The target was UPF0250 protein DD827_04520 from Gammaproteobacteria: MTEETENCEEDTLFEFPCEFPIKVMGADQEKLSEVLREALQQHSPECVDREFTLRPSSKGRFVGITVTITATSKPQLDAIYQALSDSKEVLVAL

The starting binder was a nanobody (VHH): QVQLVESGGGLVQAGGTLKLSCAASGSGSVFIDLAWYRQAPGKQRELVASILMLGVIKYADSVKGRFTISKDNAENTLYLRMNSLKPEDTAVYYCKAEVYEGDEFYNYWGQGTQVTVSS

In silico complex, binder last:
């Protein structure tokens, strides 16, 4: 029997596990990537090697990074977002 | 979606002062680059002043010392205070915003407000 994976939306409650897109923005691509990887290593280690999708701002002064993880609980997501919020490299976490 | 509405333009004599406002509306948007541009008749649109999320402010050389850009984060409003106005400042002034929303960067423009400086 194949495990069913569901997408998580901000306004909708889903059962875990689900695919959750973590979206962050900052000014320094390398440091932002490091902070994101460290948060995943700590709180979602099975997803630490997931691909990052990068989007530069129009003048290249900022970068957005999206990584989709398999989220396993609300506390796990909360811990990831807390770690991102604690870093000065993360200007926005969505 | 973000909407930008400029106000505060008008007719003023040389040496005068005007204050332009740009009210921004939209849900869930993070403004990363806010700017004023202007376009005089027969000329290309040019940057007048900008303010980035991190607080870096830039001015066109032609307006340095005379114009001041500022923002009010609580009101989501961008301002341009224009002192010592010259006939050469006559133009339509546009508000521009770059925002991060959804995981993409988007650029929005206002409709413009006319500034006319008479000698």

The site on the target spanned several strands and nearby loops. Met25, Phe62, Leu91, Val92 and Leu94 formed a hydrophobic surface, accompanied by the basic Lys23 and Arg55 and a polar loop carrying Ser57, Ser58, Lys59 and Arg61. The nanobody met it with all three binding loops, CDR1 to CDR3. Numbering runs sequentially along each chain, not by an antibody scheme.

All structures and outcomes here were predicted by a model, and none was measured. Each mutant carried one edit to the binder and was compared with the parent sequence, the best design up to that point.

## Mutant 1: p.Tyr100Asn

Tyr100 in CDR3 lay against the target's Val24, Met25, Gly64, Val92 and Leu94 and hydrogen-bonded to the Val24 backbone. Asparagine in its place was predicted to weaken binding greatly. No reliable pose emerged, probably because a short amide could not cover the hydrophobic surface under the ring.

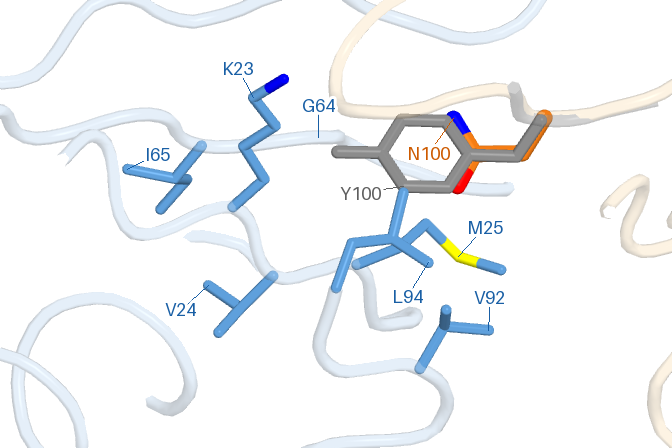
The p.Tyr100Asn edit is laid onto the parent's pose, with the old side chain gray, the new one orange and target residues, including Val24, Met25 and Val92, blue. Each close-up shows one of several predicted models, with close polar atoms joined by dashes; the discussion ignores those that don't recur across predictions.

## Mutant 2: p.Phe105Trp

Tryptophan replaced Phe105 of CDR3, which nestled among the target's Met25, Arg55, Pro56, Ser57, Phe62, Val63 and Gly64. This mutant ranked far lower and could not be placed with confidence. The larger double ring may have been too bulky for so enclosed a spot.

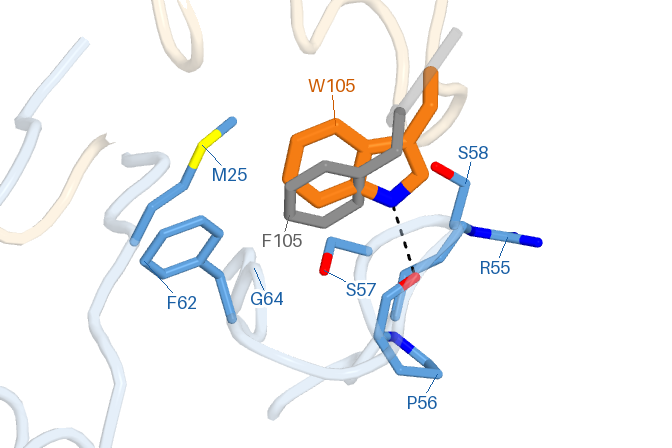
The p.Phe105Trp edit is shown with target Met25, Arg55 and Phe62.

## Mutant 3: p.Val30Leu

In CDR1, Val30 rested on the target's Val92. Lengthening it to leucine left the prediction about level, and the edit was not kept. Leu30 only grazed target Met25 and Val92. Elsewhere, binder Asp103 gained a salt bridge to target Arg55, while binder Phe105 lost contact with target Gly64. These small shifts may have offset one another.

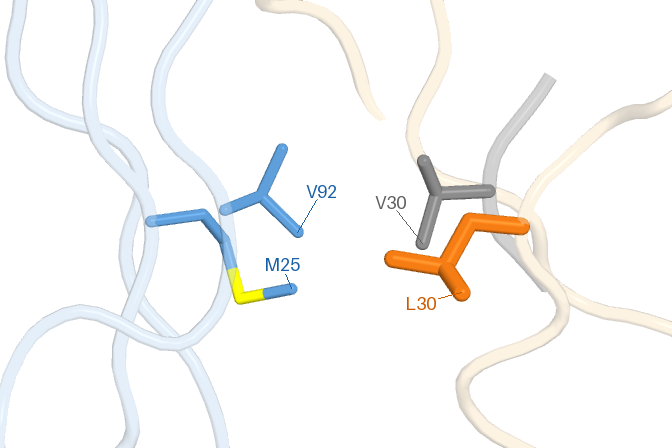
The p.Val30Leu edit appears beside target Met25 and Val92.

## Mutant 4: p.Phe105Thr

Threonine took the place of the Phe105 ring, which had reached from the target's Met25 and Phe62 to Pro56. The modelled interaction got much weaker, with no dependable pose. A small, polar side chain presumably left much of that pocket empty.

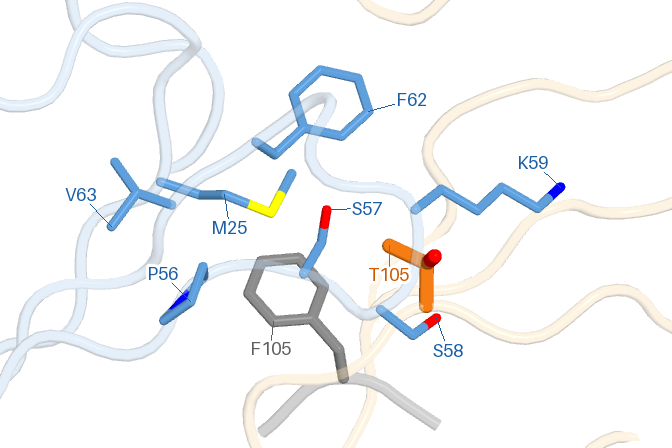
Target Met25, Pro56 and Phe62 are drawn around p.Phe105Thr.

## Mutant 5: p.Asp103Asn

Asp103 in CDR3 touched the target's Lys23 and hydrogen-bonded to its Thr66. Swapping the acid for its neutral amide made little difference to the ranking, so the parent sequence stayed. Asn103 kept both interactions, touched target Gly64 and Ile65, and hydrogen-bonded to the Ile65 backbone. The charge thus seemed dispensable, and the extra contacts brought no clear benefit.

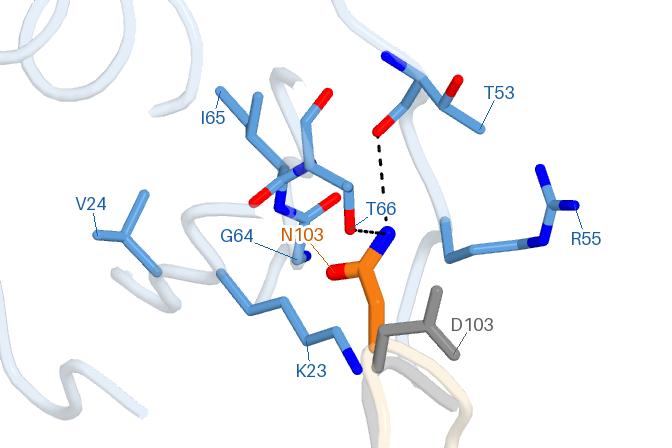
The p.Asp103Asn edit is shown near target Lys23, Ile65 and Thr66.

## Mutant 6: p.Tyr100Phe

This edit removed only the hydroxyl of Tyr100, the residue that bonded to the target's Val24 backbone and covered its Met25 and Val92. The mutant came out far behind in the prediction, and its placement was uncertain. Since the ring remained, the likeliest cause was the loss of that hydrogen bond.

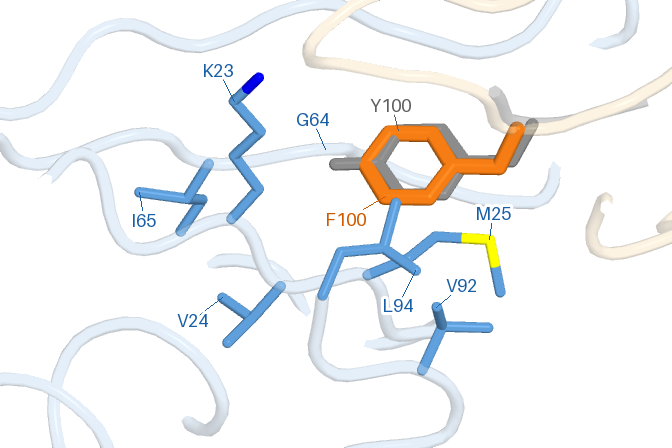
The p.Tyr100Phe edit appears with target Val24, Met25 and Val92.

## Mutant 7: p.Glu98Tyr

Glu98 in CDR3 lay along the target's Ser57 and Ser58, hydrogen-bonding to both the backbone and the side chain of Ser58. With tyrosine there, the nanobody was predicted to bind far worse. No trustworthy complex resulted, perhaps because a bulky phenol could not reproduce the bonding of a carboxylate's two oxygens.

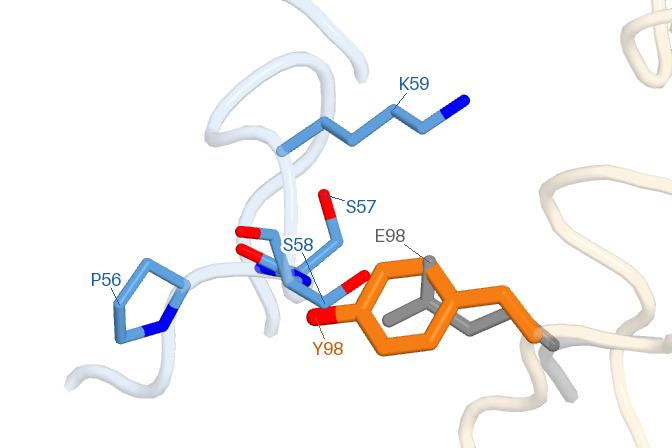
The p.Glu98Tyr edit is laid onto the parent's pose beside target Ser57 and Ser58.

## Mutant 8: p.Phe105Leu

Leucine kept position 105 hydrophobic but removed the ring that met the target's Met25, Arg55 and Phe62. It ranked far lower, without a credible pose. Hydrophobicity alone was apparently insufficient, and the pocket seemed to need the reach and flat face of phenylalanine.

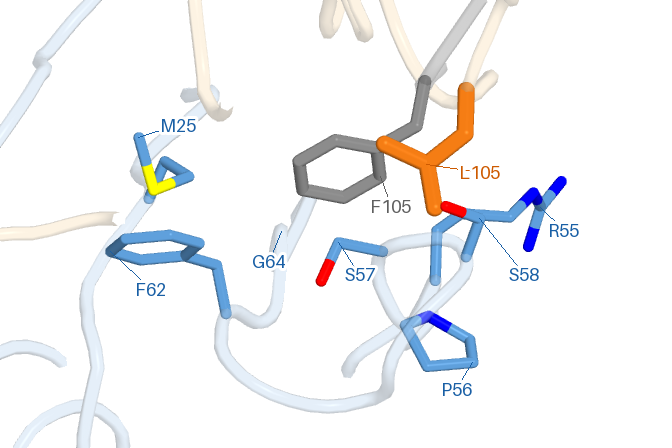
The p.Phe105Leu edit is overlaid on the parent's pose among target Met25, Arg55 and Phe62.

## Mutant 9: p.Gly102Lys

Lysine replaced Gly102 of CDR3, whose backbone hydrogen-bonded to the target's Lys23. The edit was predicted to weaken binding, and the new contacts could not be read reliably. A long, positive side chain may have been unwelcome near that target lysine, or may have disturbed the loop.

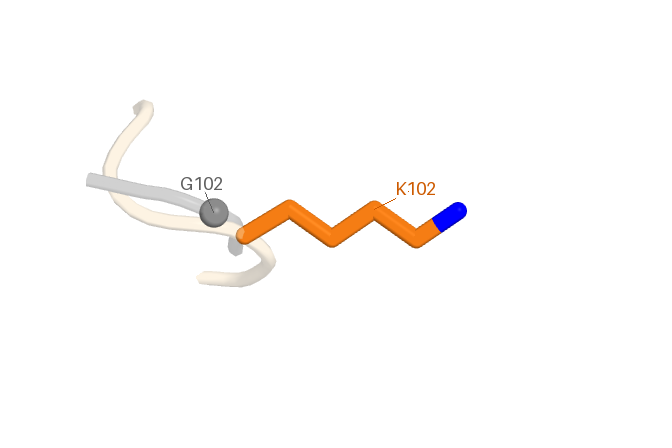
The p.Gly102Lys edit is shown with no target residue close enough to draw.

## Mutant 10: p.Gly102Ala

Alanine added just a methyl group to the same glycine, the partner of target Lys23. Predicted binding was essentially unchanged, and glycine was retained. Ala102 merely brushed the target's Lys23 and Leu94, without the hydrogen bond. Neither glycine nor that bond therefore looked essential, which suggested that lysine's size or charge had been the difficulty.

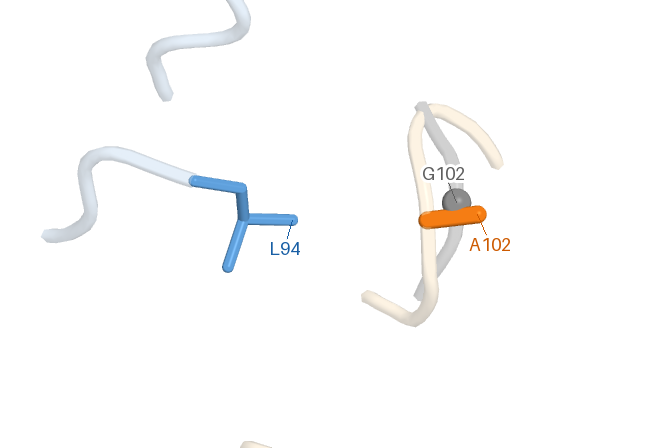
The p.Gly102Ala edit appears near target Leu94.

## Mutant 11: p.Glu98Ile

Isoleucine was substituted for Glu98, the hydrogen-bonding partner of the target's Ser58. The modelled interaction became far weaker, and no pose was convincing. Isoleucine's side chain cannot form hydrogen bonds, so this result, like that for tyrosine, suggested that the target's loop favored the carboxylate.

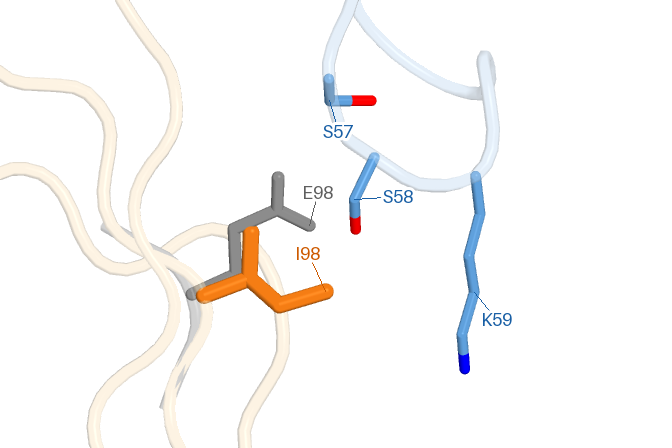
The p.Glu98Ile edit is laid onto the parent's pose by target Ser57, Ser58 and Lys59.

## Mutant 12: p.Lys58Glu

The binder's Lys58, in CDR2, sat close to the target's Arg61, another positive residue. With glutamate there, the mutant came out far ahead in the prediction and became the parent sequence. Glu58 formed salt bridges with target Lys59 and Arg61. The gain was probably so large because one edit both removed a repulsion and added an attraction.

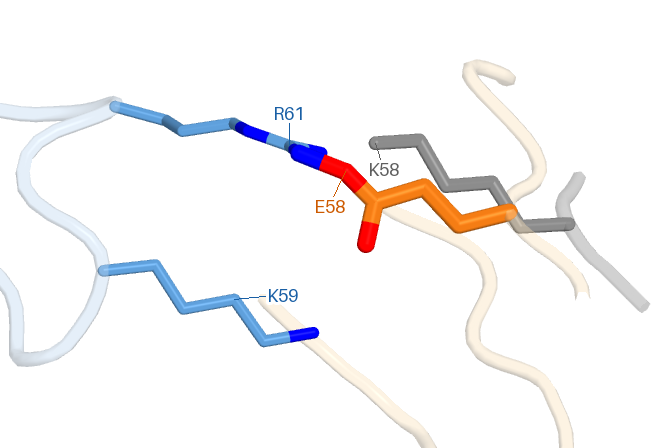
Target Lys59 and Arg61 are drawn beside p.Lys58Glu.

## Mutant 13: p.Phe105His

With Glu58 now in the binder, histidine replaced Phe105 in the pocket lined by target Met25, Pro56 and Phe62. This mutant was predicted to bind much worse and had no well-defined placement. Although aromatic, histidine is smaller and more polar. Together with tryptophan, threonine and leucine, it pointed to a pocket selective for both shape and nonpolar character.

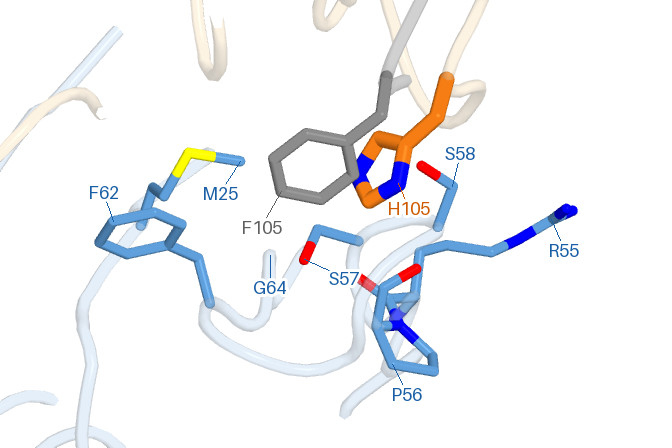
The p.Phe105His edit is shown among target Met25, Pro56 and Phe62.

## Mutant 14: p.Tyr100Phe

Tyr100, still bonded to the target's Val24 backbone, lost its hydroxyl again, this time in the parent sequence carrying Glu58. The mutant ranked lower. Phe100 stayed against target Met25, Gly64 and Val92 but lost the hydrogen bond and its contacts with Val24 and Leu94. The penalty was milder than before, possibly because the new salt bridges helped hold the complex in place.

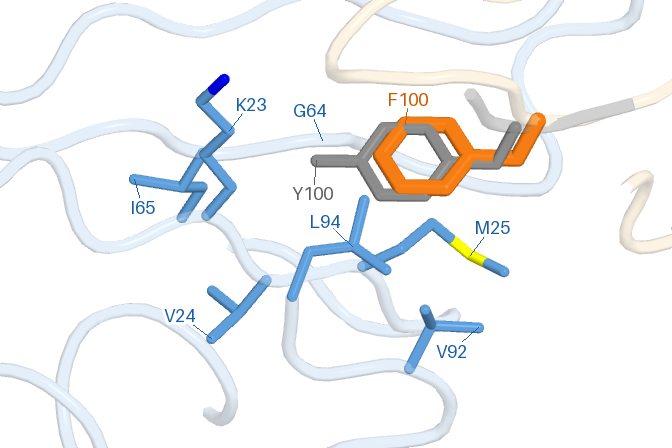
The p.Tyr100Phe edit is drawn with target Val24, Met25, Val92 and Leu94.

## Mutant 15: p.Leu52Asp

Leu52 in CDR2 leaned on the target's Arg61 and Phe62. Changing it to aspartate was predicted to strengthen binding, and the edit joined Glu58 in the parent sequence. Asp52 made a salt bridge with Arg61 while still touching Phe62. An acid likely suited this basic edge of the site better than a purely hydrophobic side chain did.

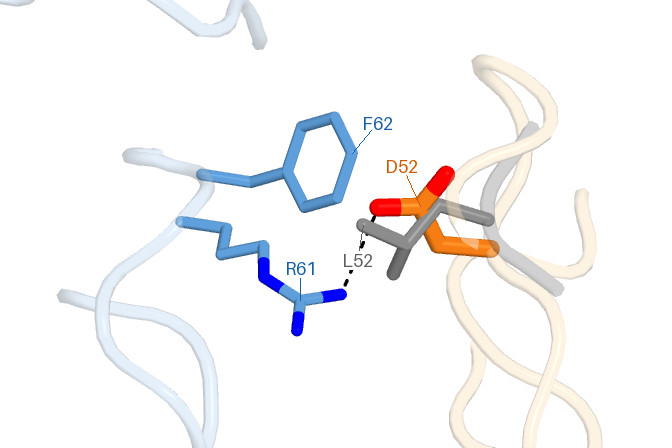
The p.Leu52Asp edit appears next to target Arg61 and Phe62.

## Mutant 16: p.Glu104Asp

Glu104 in CDR3 formed a salt bridge with the target's Arg55, and aspartate shortened it by one methylene group. The modelled interaction got stronger, so this edit was also carried forward. Asp104 rested against Arg55 but no longer made the salt bridge. The contacts did not explain the gain.

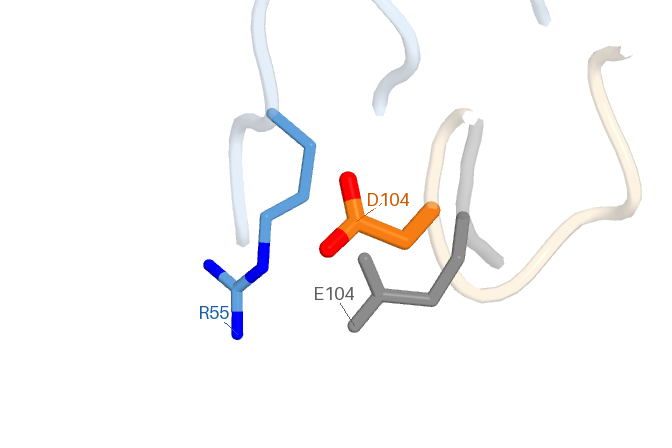
The p.Glu104Asp edit is shown with target Arg55.

## The resulting design and the target's preferences

The best design overall, p.Leu52Asp/p.Lys58Glu/p.Glu104Asp, had a confidently modelled interface and was predicted to bind far better than the start. Its sequence was: QVQLVESGGGLVQAGGTLKLSCAASGSGSVFIDLAWYRQAPGKQRELVASIDMLGVIEYADSVKGRFTISKDNAENTLYLRMNSLKPEDTAVYYCKAEVYEGDDFYNYWGQGTQVTVSS

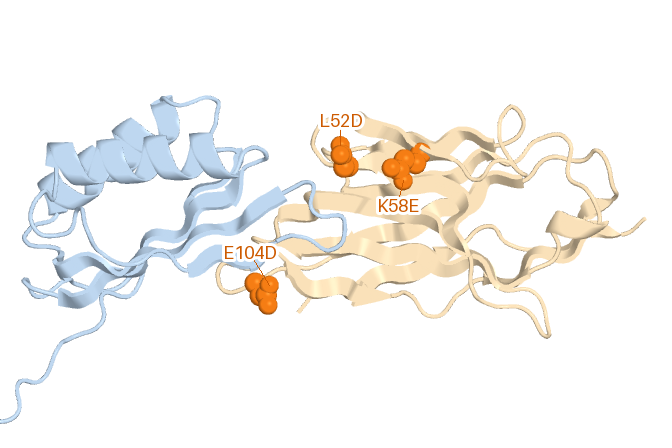
The whole complex shows the target in pale blue and the binder in pale orange, with the side chains of p.Leu52Asp/p.Lys58Glu/p.Glu104Asp as orange spheres.

The predictions favored a binder anchored by three CDR3 residues. Phe105 filled the pocket by target Met25 and Phe62, Tyr100 supplied both a ring and a hydrogen bond to the target's Val24 backbone, and Glu98 bonded to target Ser58. The binder's Ile32, Met53 and Leu54 added hydrophobic contacts, though they were never varied.

Around that core, the predictions favored acids facing the target's basic residues. Binder Glu58 and Asp52, alongside the unedited Asp33, engaged the target's Lys59 and Arg61, and aspartate at 104 was preferred to glutamate beside target Arg55. Binder positions 30, 102 and 103 tolerated conservative edits without benefit. The choices to avoid, by these predictions, were lysine at binder position 58 or 102, loss of the Tyr100 hydroxyl or the Glu98 carboxylate, and a larger, smaller or more polar side chain in place of Phe105.